# Pairing a minibinder with a polymer-forming cytoskeletal protein

The surface this binder covers is made of exposed beta-strand edges and the loop between them, with hydrophobic side chains lying beside charged ones. It belongs to a polymer-forming cytoskeletal protein from Pseudomonadota. All structures and binding outcomes here are computed predictions, not laboratory measurements.

Target sequence: MLGNRSKTNPVATPAETTSLIAGGTQIRGDVTFNGRLHVDGSVEGALLGEGDNAVLTLSNSARIKGEITAPHVVINGEVNGDVTATQRLELAAGARVEGNVYYKVMEMSAGAQINGKIVHRAEPPRQLAAPGGAGEGADEFALSGAAST

Starting binder sequence: SPSIRRYRFPYEEGVYFDLIEDKSKGRLRIEYENKNPNHPDDGELPPEAMRALRAFMRERAAQ

The binder has 63 residues, and every residue numbered above 100 belongs to the target. In the starting model, the binder's third strand makes backbone hydrogen bonds with target M106, M108 and A110. Its fourth strand and the following loop pair with H120 and I118, while its helix lays M50, L53 and M57 against the target.

Each mutant is built on the best design so far, the incumbent, and its replacements carry forward only if it takes over.

## The helix face and the fourth strand

The M50->V/L53->Q mutant is predicted to engage the target less strongly than the incumbent does. Binder M50 rests on target I118 and L53 on M108, whereas the mutant has no reliable placement. A shorter side chain and a polar one plausibly cover this hydrophobic patch less well.

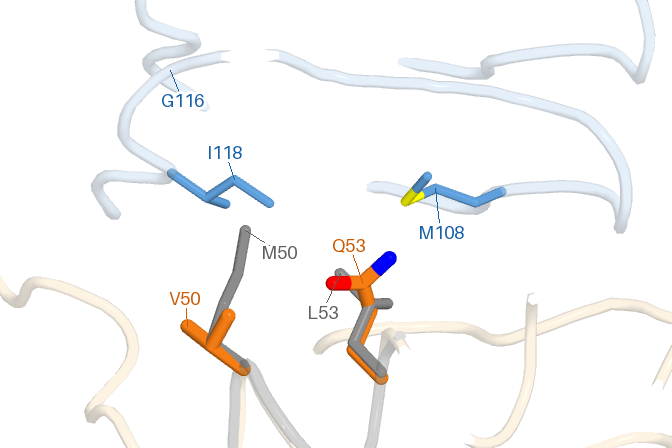
M50->V/L53->Q near target M108, G116 and I118, with old side chains gray, new ones orange and target residues blue. These views use one predicted model apiece and draw its polar contacts as dashes; a bond that most other predictions lack is treated as absent in the text.

What G43->L/R60->L does to predicted binding is essentially nothing, so the incumbent stays. Binder position 43 keeps its backbone hydrogen bond with target H120. L60 only grazes A110, where arginine made fuller contact, and binder D41 loses its hydrogen bond to H120. Neither contact appears essential here.

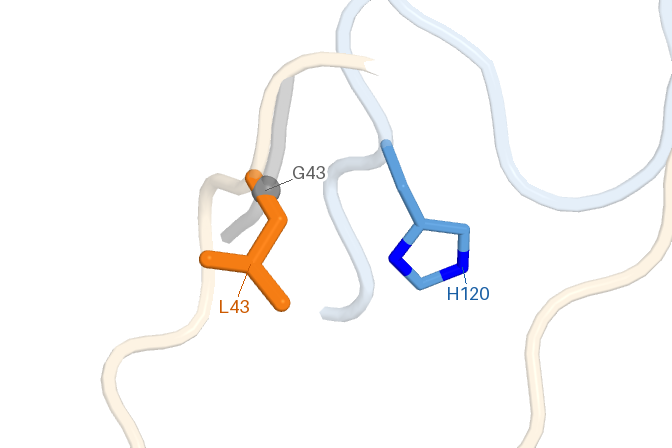
G43->L beside target H120.

Checked in silico, P40->K/M57->F looks like a downgrade. Binder P40 has no lasting target contact, but M57 lies across M108, S109 and A110. A rigid ring may fit there less well than flexible methionine, though losing the proline could also matter, and the mutant's position is too uncertain to tell.

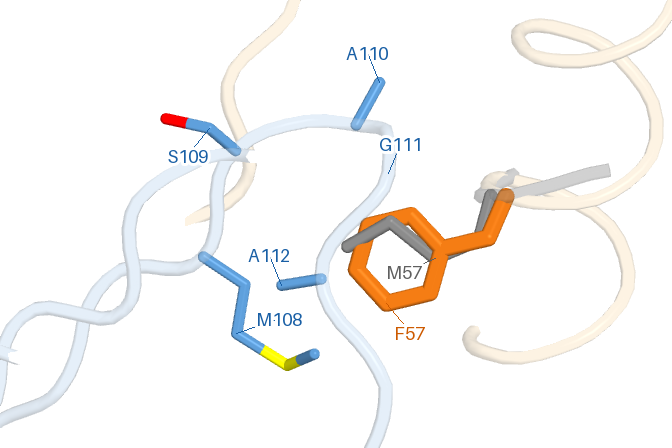
M57->F beside the target stretch from M108 to A112.

Basically, G43->N/E44->W pushes predicted binding downward. In the incumbent, G43 pairs with target H120 and E44 lies against K117 and V119. The mutant finds no dependable pose. Putting bulky tryptophan in place of an acid beside a lysine is one possible cause, but asparagine may share the blame.

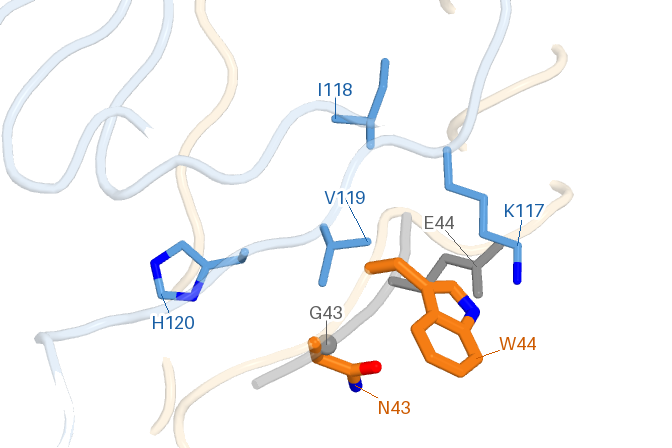
G43->N/E44->W beside target K117, I118, V119 and H120.

## Charged residues along the strands and loop

The R27->V/E44->P mutant is expected to engage the target about as strongly as the incumbent, and is not kept. Binder V27 gives up arginine's salt bridge with target E107 but still touches E107 and S109. P44 just brushes I118 and V119. The charges at these binder positions therefore seem dispensable, at least in this combination.

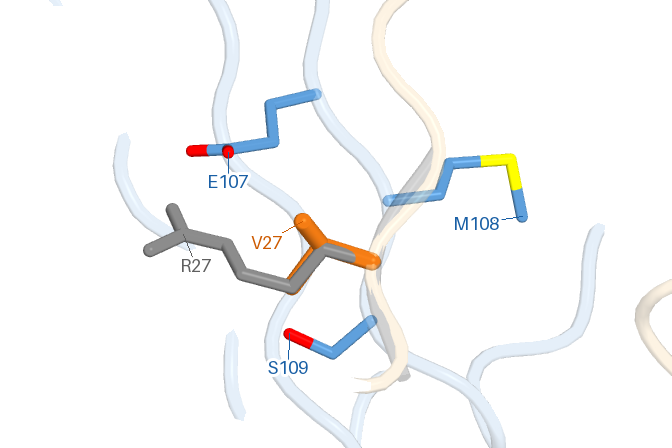
R27->V beside target E107, M108 and S109.

The computed effect of D41->I/M57->L is to reduce binding. Binder D41 hydrogen-bonds to target H120 and touches A122, while I41 holds no consistent contact. L57 keeps M108 but trades S109 and A110 for A112. Either change could explain the decline, which new packing between binder L28 and target M108 does not offset.

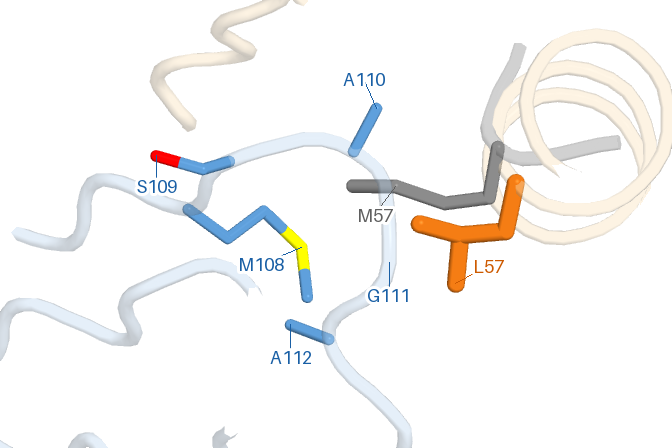
M57->L beside target residues M108 through A112.

In silico, E12->S/D41->F/L53->K looks like a large downgrade. In the incumbent, E12 makes no steady contact, D41 meets target H120 and A122, and L53 sits on M108. The mutant cannot be placed with confidence. A charged lysine against that methionine is a likely liability, though the replacements cannot be judged separately.

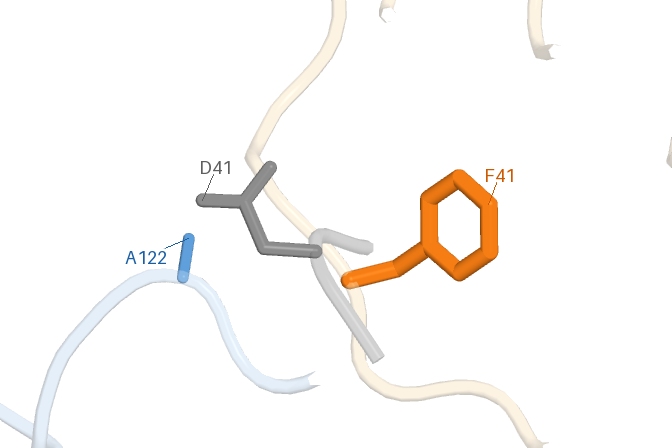
D41->F beside target A122.

## The target's connecting loop and the strand beyond it

Put simply, G43->V/M50->R pushes modelled binding upward, and this mutant becomes the incumbent. Binder V43 retains the backbone bond with target H120. R50 still lies against I118, as methionine did, and adds hydrogen bonds to the backbone of I114 and G116. Arginine suits such a site because its hydrocarbon stem can pack while its tip donates to carbonyl oxygens. That is an attractive explanation, although valine may contribute too.

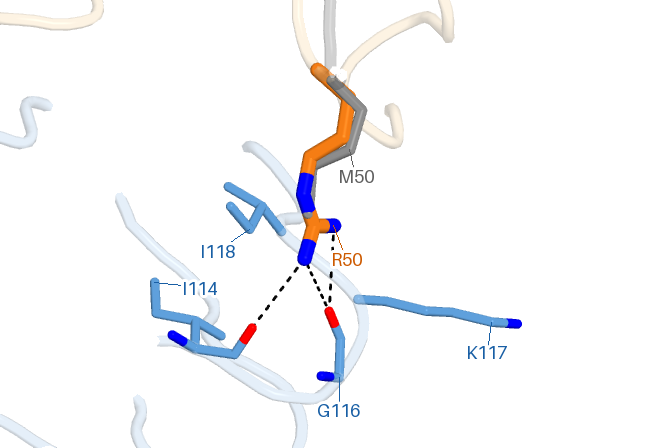
M50->R beside target I114, G116, K117 and I118.

The D42->F/E44->Q mutant is predicted to engage the target far less strongly than the new incumbent. Binder D42 lies against target V119 and forms a salt bridge with R121, while E44 touches K117 and V119. With both acids gone, no trustworthy pose emerges. Since an earlier mutant tolerates proline at 44, suspicion falls mainly on position 42.

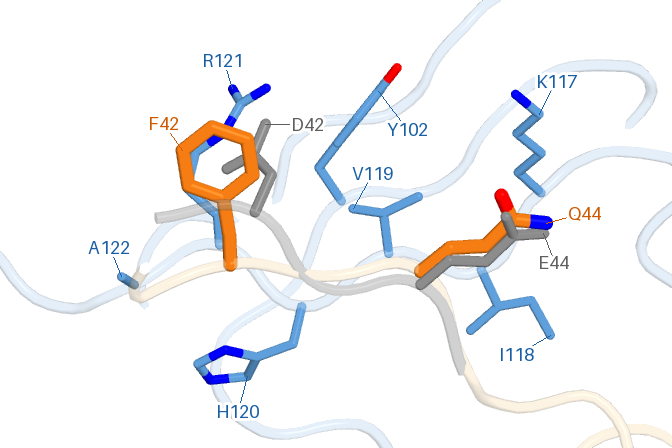
D42->F/E44->Q near target Y102, K117, V119 and R121.

What R29->N/V43->N does to predicted binding is reduce it sharply. Binder R29 reaches target V105 and E107, but the shorter N29 reaches only E107. N43 keeps the backbone bond with H120, and the binder shifts on the target. These modest contact changes do not explain so large a drop.

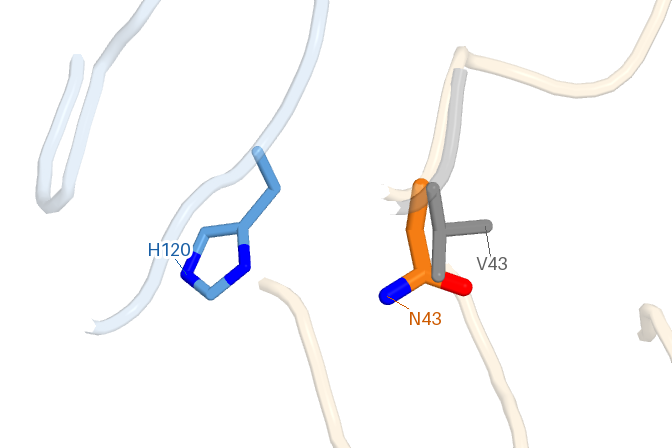
V43->N beside target H120.

Checked computationally, P40->Q/D42->M/R50->S looks like a major downgrade. Binder P40 has no regular contact to lose, but methionine cannot reproduce D42's salt bridge with target R121. Serine is also probably too short to stand in for R50 at I114, G116 and I118. The mutant's placement is uncertain, so both explanations are inferences from the incumbent.

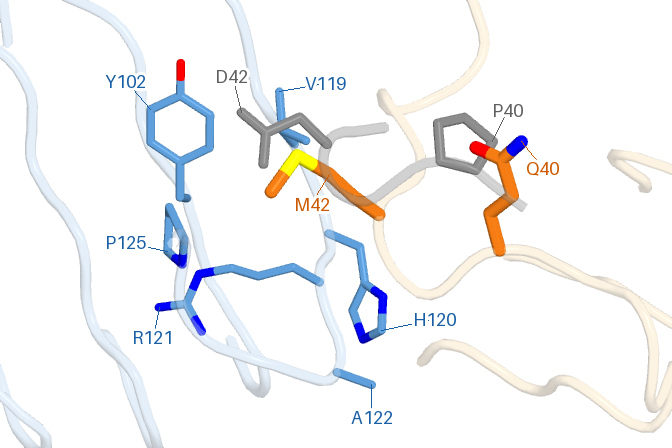
P40->Q/D42->M near target V119, R121, A122 and P125.

## The hydrophobic patch around target M108

Basically, G26->N/I30->F moves predicted binding upward, and both replacements carry forward. Binder N26 keeps its backbone bond with target A110 and now nestles against that residue too. F30 preserves isoleucine's backbone bond with M106 and its packing against Y103 and M106, and in a shifted pose it also reaches M108 and I118. The larger ring plausibly fills this hydrophobic patch better, though its share of the gain is not isolated.

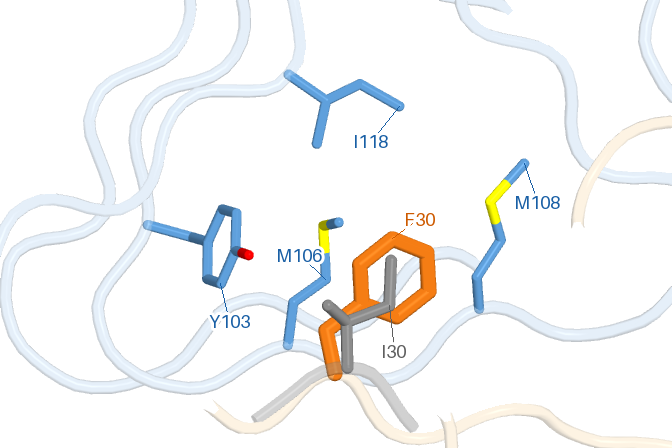
I30->F among target Y103, M106, M108 and I118.

The L53->F/R54->S mutant is modelled as engaging the target less strongly than the incumbent. Binder F53 adds target I118 to leucine's contact with M108, and the pose moves. Position 54 makes no persistent contact before or after. Touching more of the target is no guarantee of a gain: the ring may crowd the patch, or serine may weaken the helix.

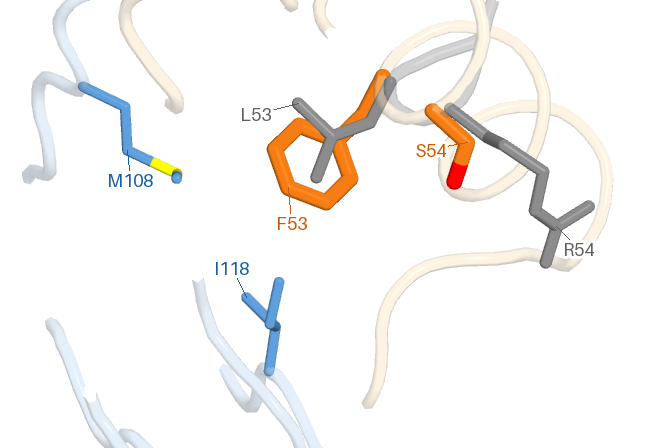
L53->F/R54->S near target M108 and I118.

The predicted effect of F30->E/D42->M is to reduce binding greatly. Binder E30 keeps the backbone bond with target M106 and both touches and hydrogen-bonds to Y103, but loses the ring's packing against M106, M108 and I118. M42 touches Y102, V119 and R121 without a salt bridge.

As the binder moves, its R50 loses hold of G116 and I118. New hydrogen bonds from binder D41 to A122, and from R54 to I114 and G116, do not compensate. The likely trouble is a charge added among hydrophobic residues and another removed from its partner.

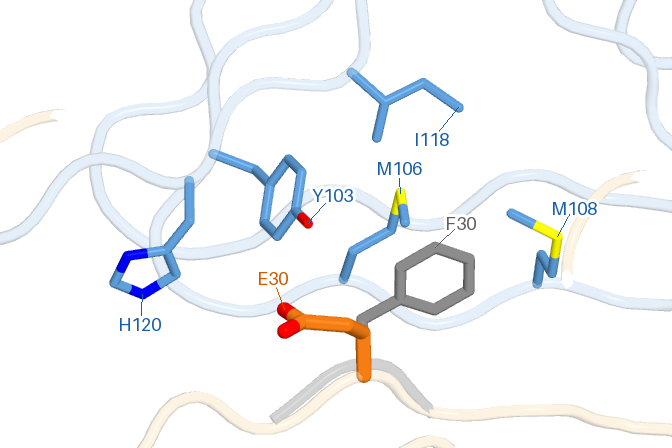
F30->E among target Y103, M106, M108, I118 and H120.

## The target stretch from I114 to A122

In silico, I4->M/D42->E/V43->S looks like an upgrade, and it becomes the incumbent. Binder E42 keeps the contact with target V119 and the salt bridge with R121, S43 keeps the backbone bond with H120, and position 4 has no stable contact in either form. The pose adjusts, giving binder D41 a backbone bond with A122 while F30 leaves I118. The longer acid may let the strand pairing extend without sacrificing the salt bridge, but any of the three replacements could contribute.

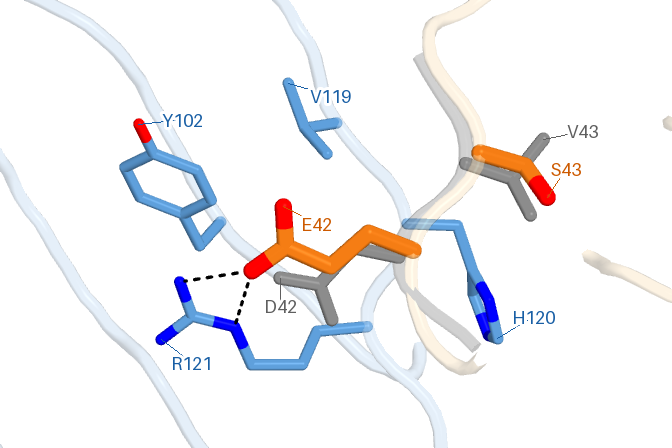
D42->E/V43->S beside target Y102, V119, H120 and R121.

In short, N38->L/R50->S pushes predicted binding steeply downward. Binder N38 has no sustained target contact, whereas R50 bonds to the backbone of I114 and G116 and leans on I118. The mutant yields no convincing placement. Losing arginine's reach is the likelier cause, in line with the other mutant carrying S50, though leucine could also disturb the binder's loop.

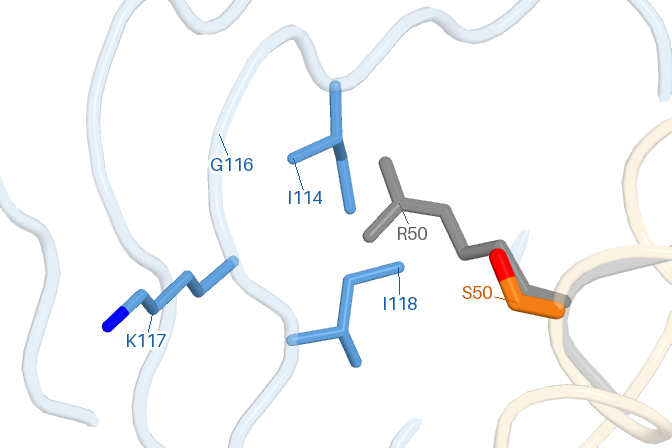
R50->S beside target I114, G116, K117 and I118.

## The assembled interface

The best design overall carries I4->M/G26->N/I30->F/D42->E/G43->S/M50->R. It is predicted to bind far better than the start, and its interface is modelled with confidence.

Final binder sequence: SPSMRRYRFPYEEGVYFDLIEDKSKNRLRFEYENKNPNHPDESELPPEARRALRAFMRERAAQ

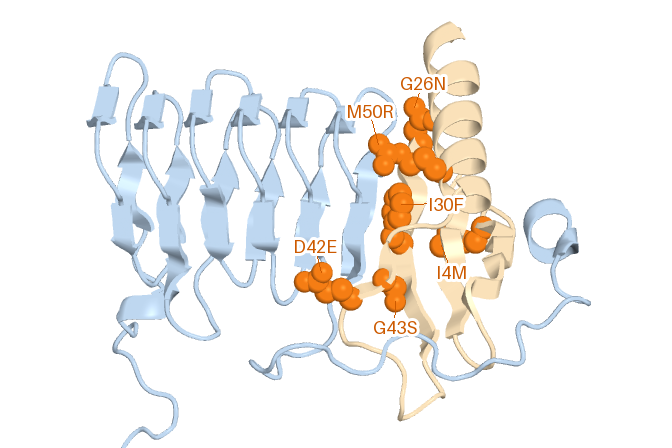
The whole final complex, with the target pale blue, the binder pale orange and side chains that differ from the start as orange spheres.

## What this target wants from a binder

The predictions favor backbone pairing along both target edges. Binder positions 26, 28 and 30 pair with A110, M108 and M106, while 41, 43 and 45 pair with A122, H120 and I118. Position 43 keeps its bond with several different side chains, although both mutants with asparagine there fare worse.

Around target Y103, M106 and M108, they favor hydrophobic side chains of the appropriate shape: phenylalanine at binder position 30, leucine at 53 and methionine at 57. At the margins they favor arginine at 50, which reaches the backbone of the target's loop, and an acid at 42, glutamate in the best design, to meet R121. Binder positions 27 and 60 seem more forgiving.

The predictions argue against removing the acid at 42, shortening 50, putting a charge at 30 or a polar or charged residue at 53, adding rings at 53 or 57, and replacing D41 with a bulky hydrophobic residue. Every mutant combines replacements, so these preferences are inferred from combinations, and they are best supported where the pattern repeats, as with the acid at 42 and the arginine at 50.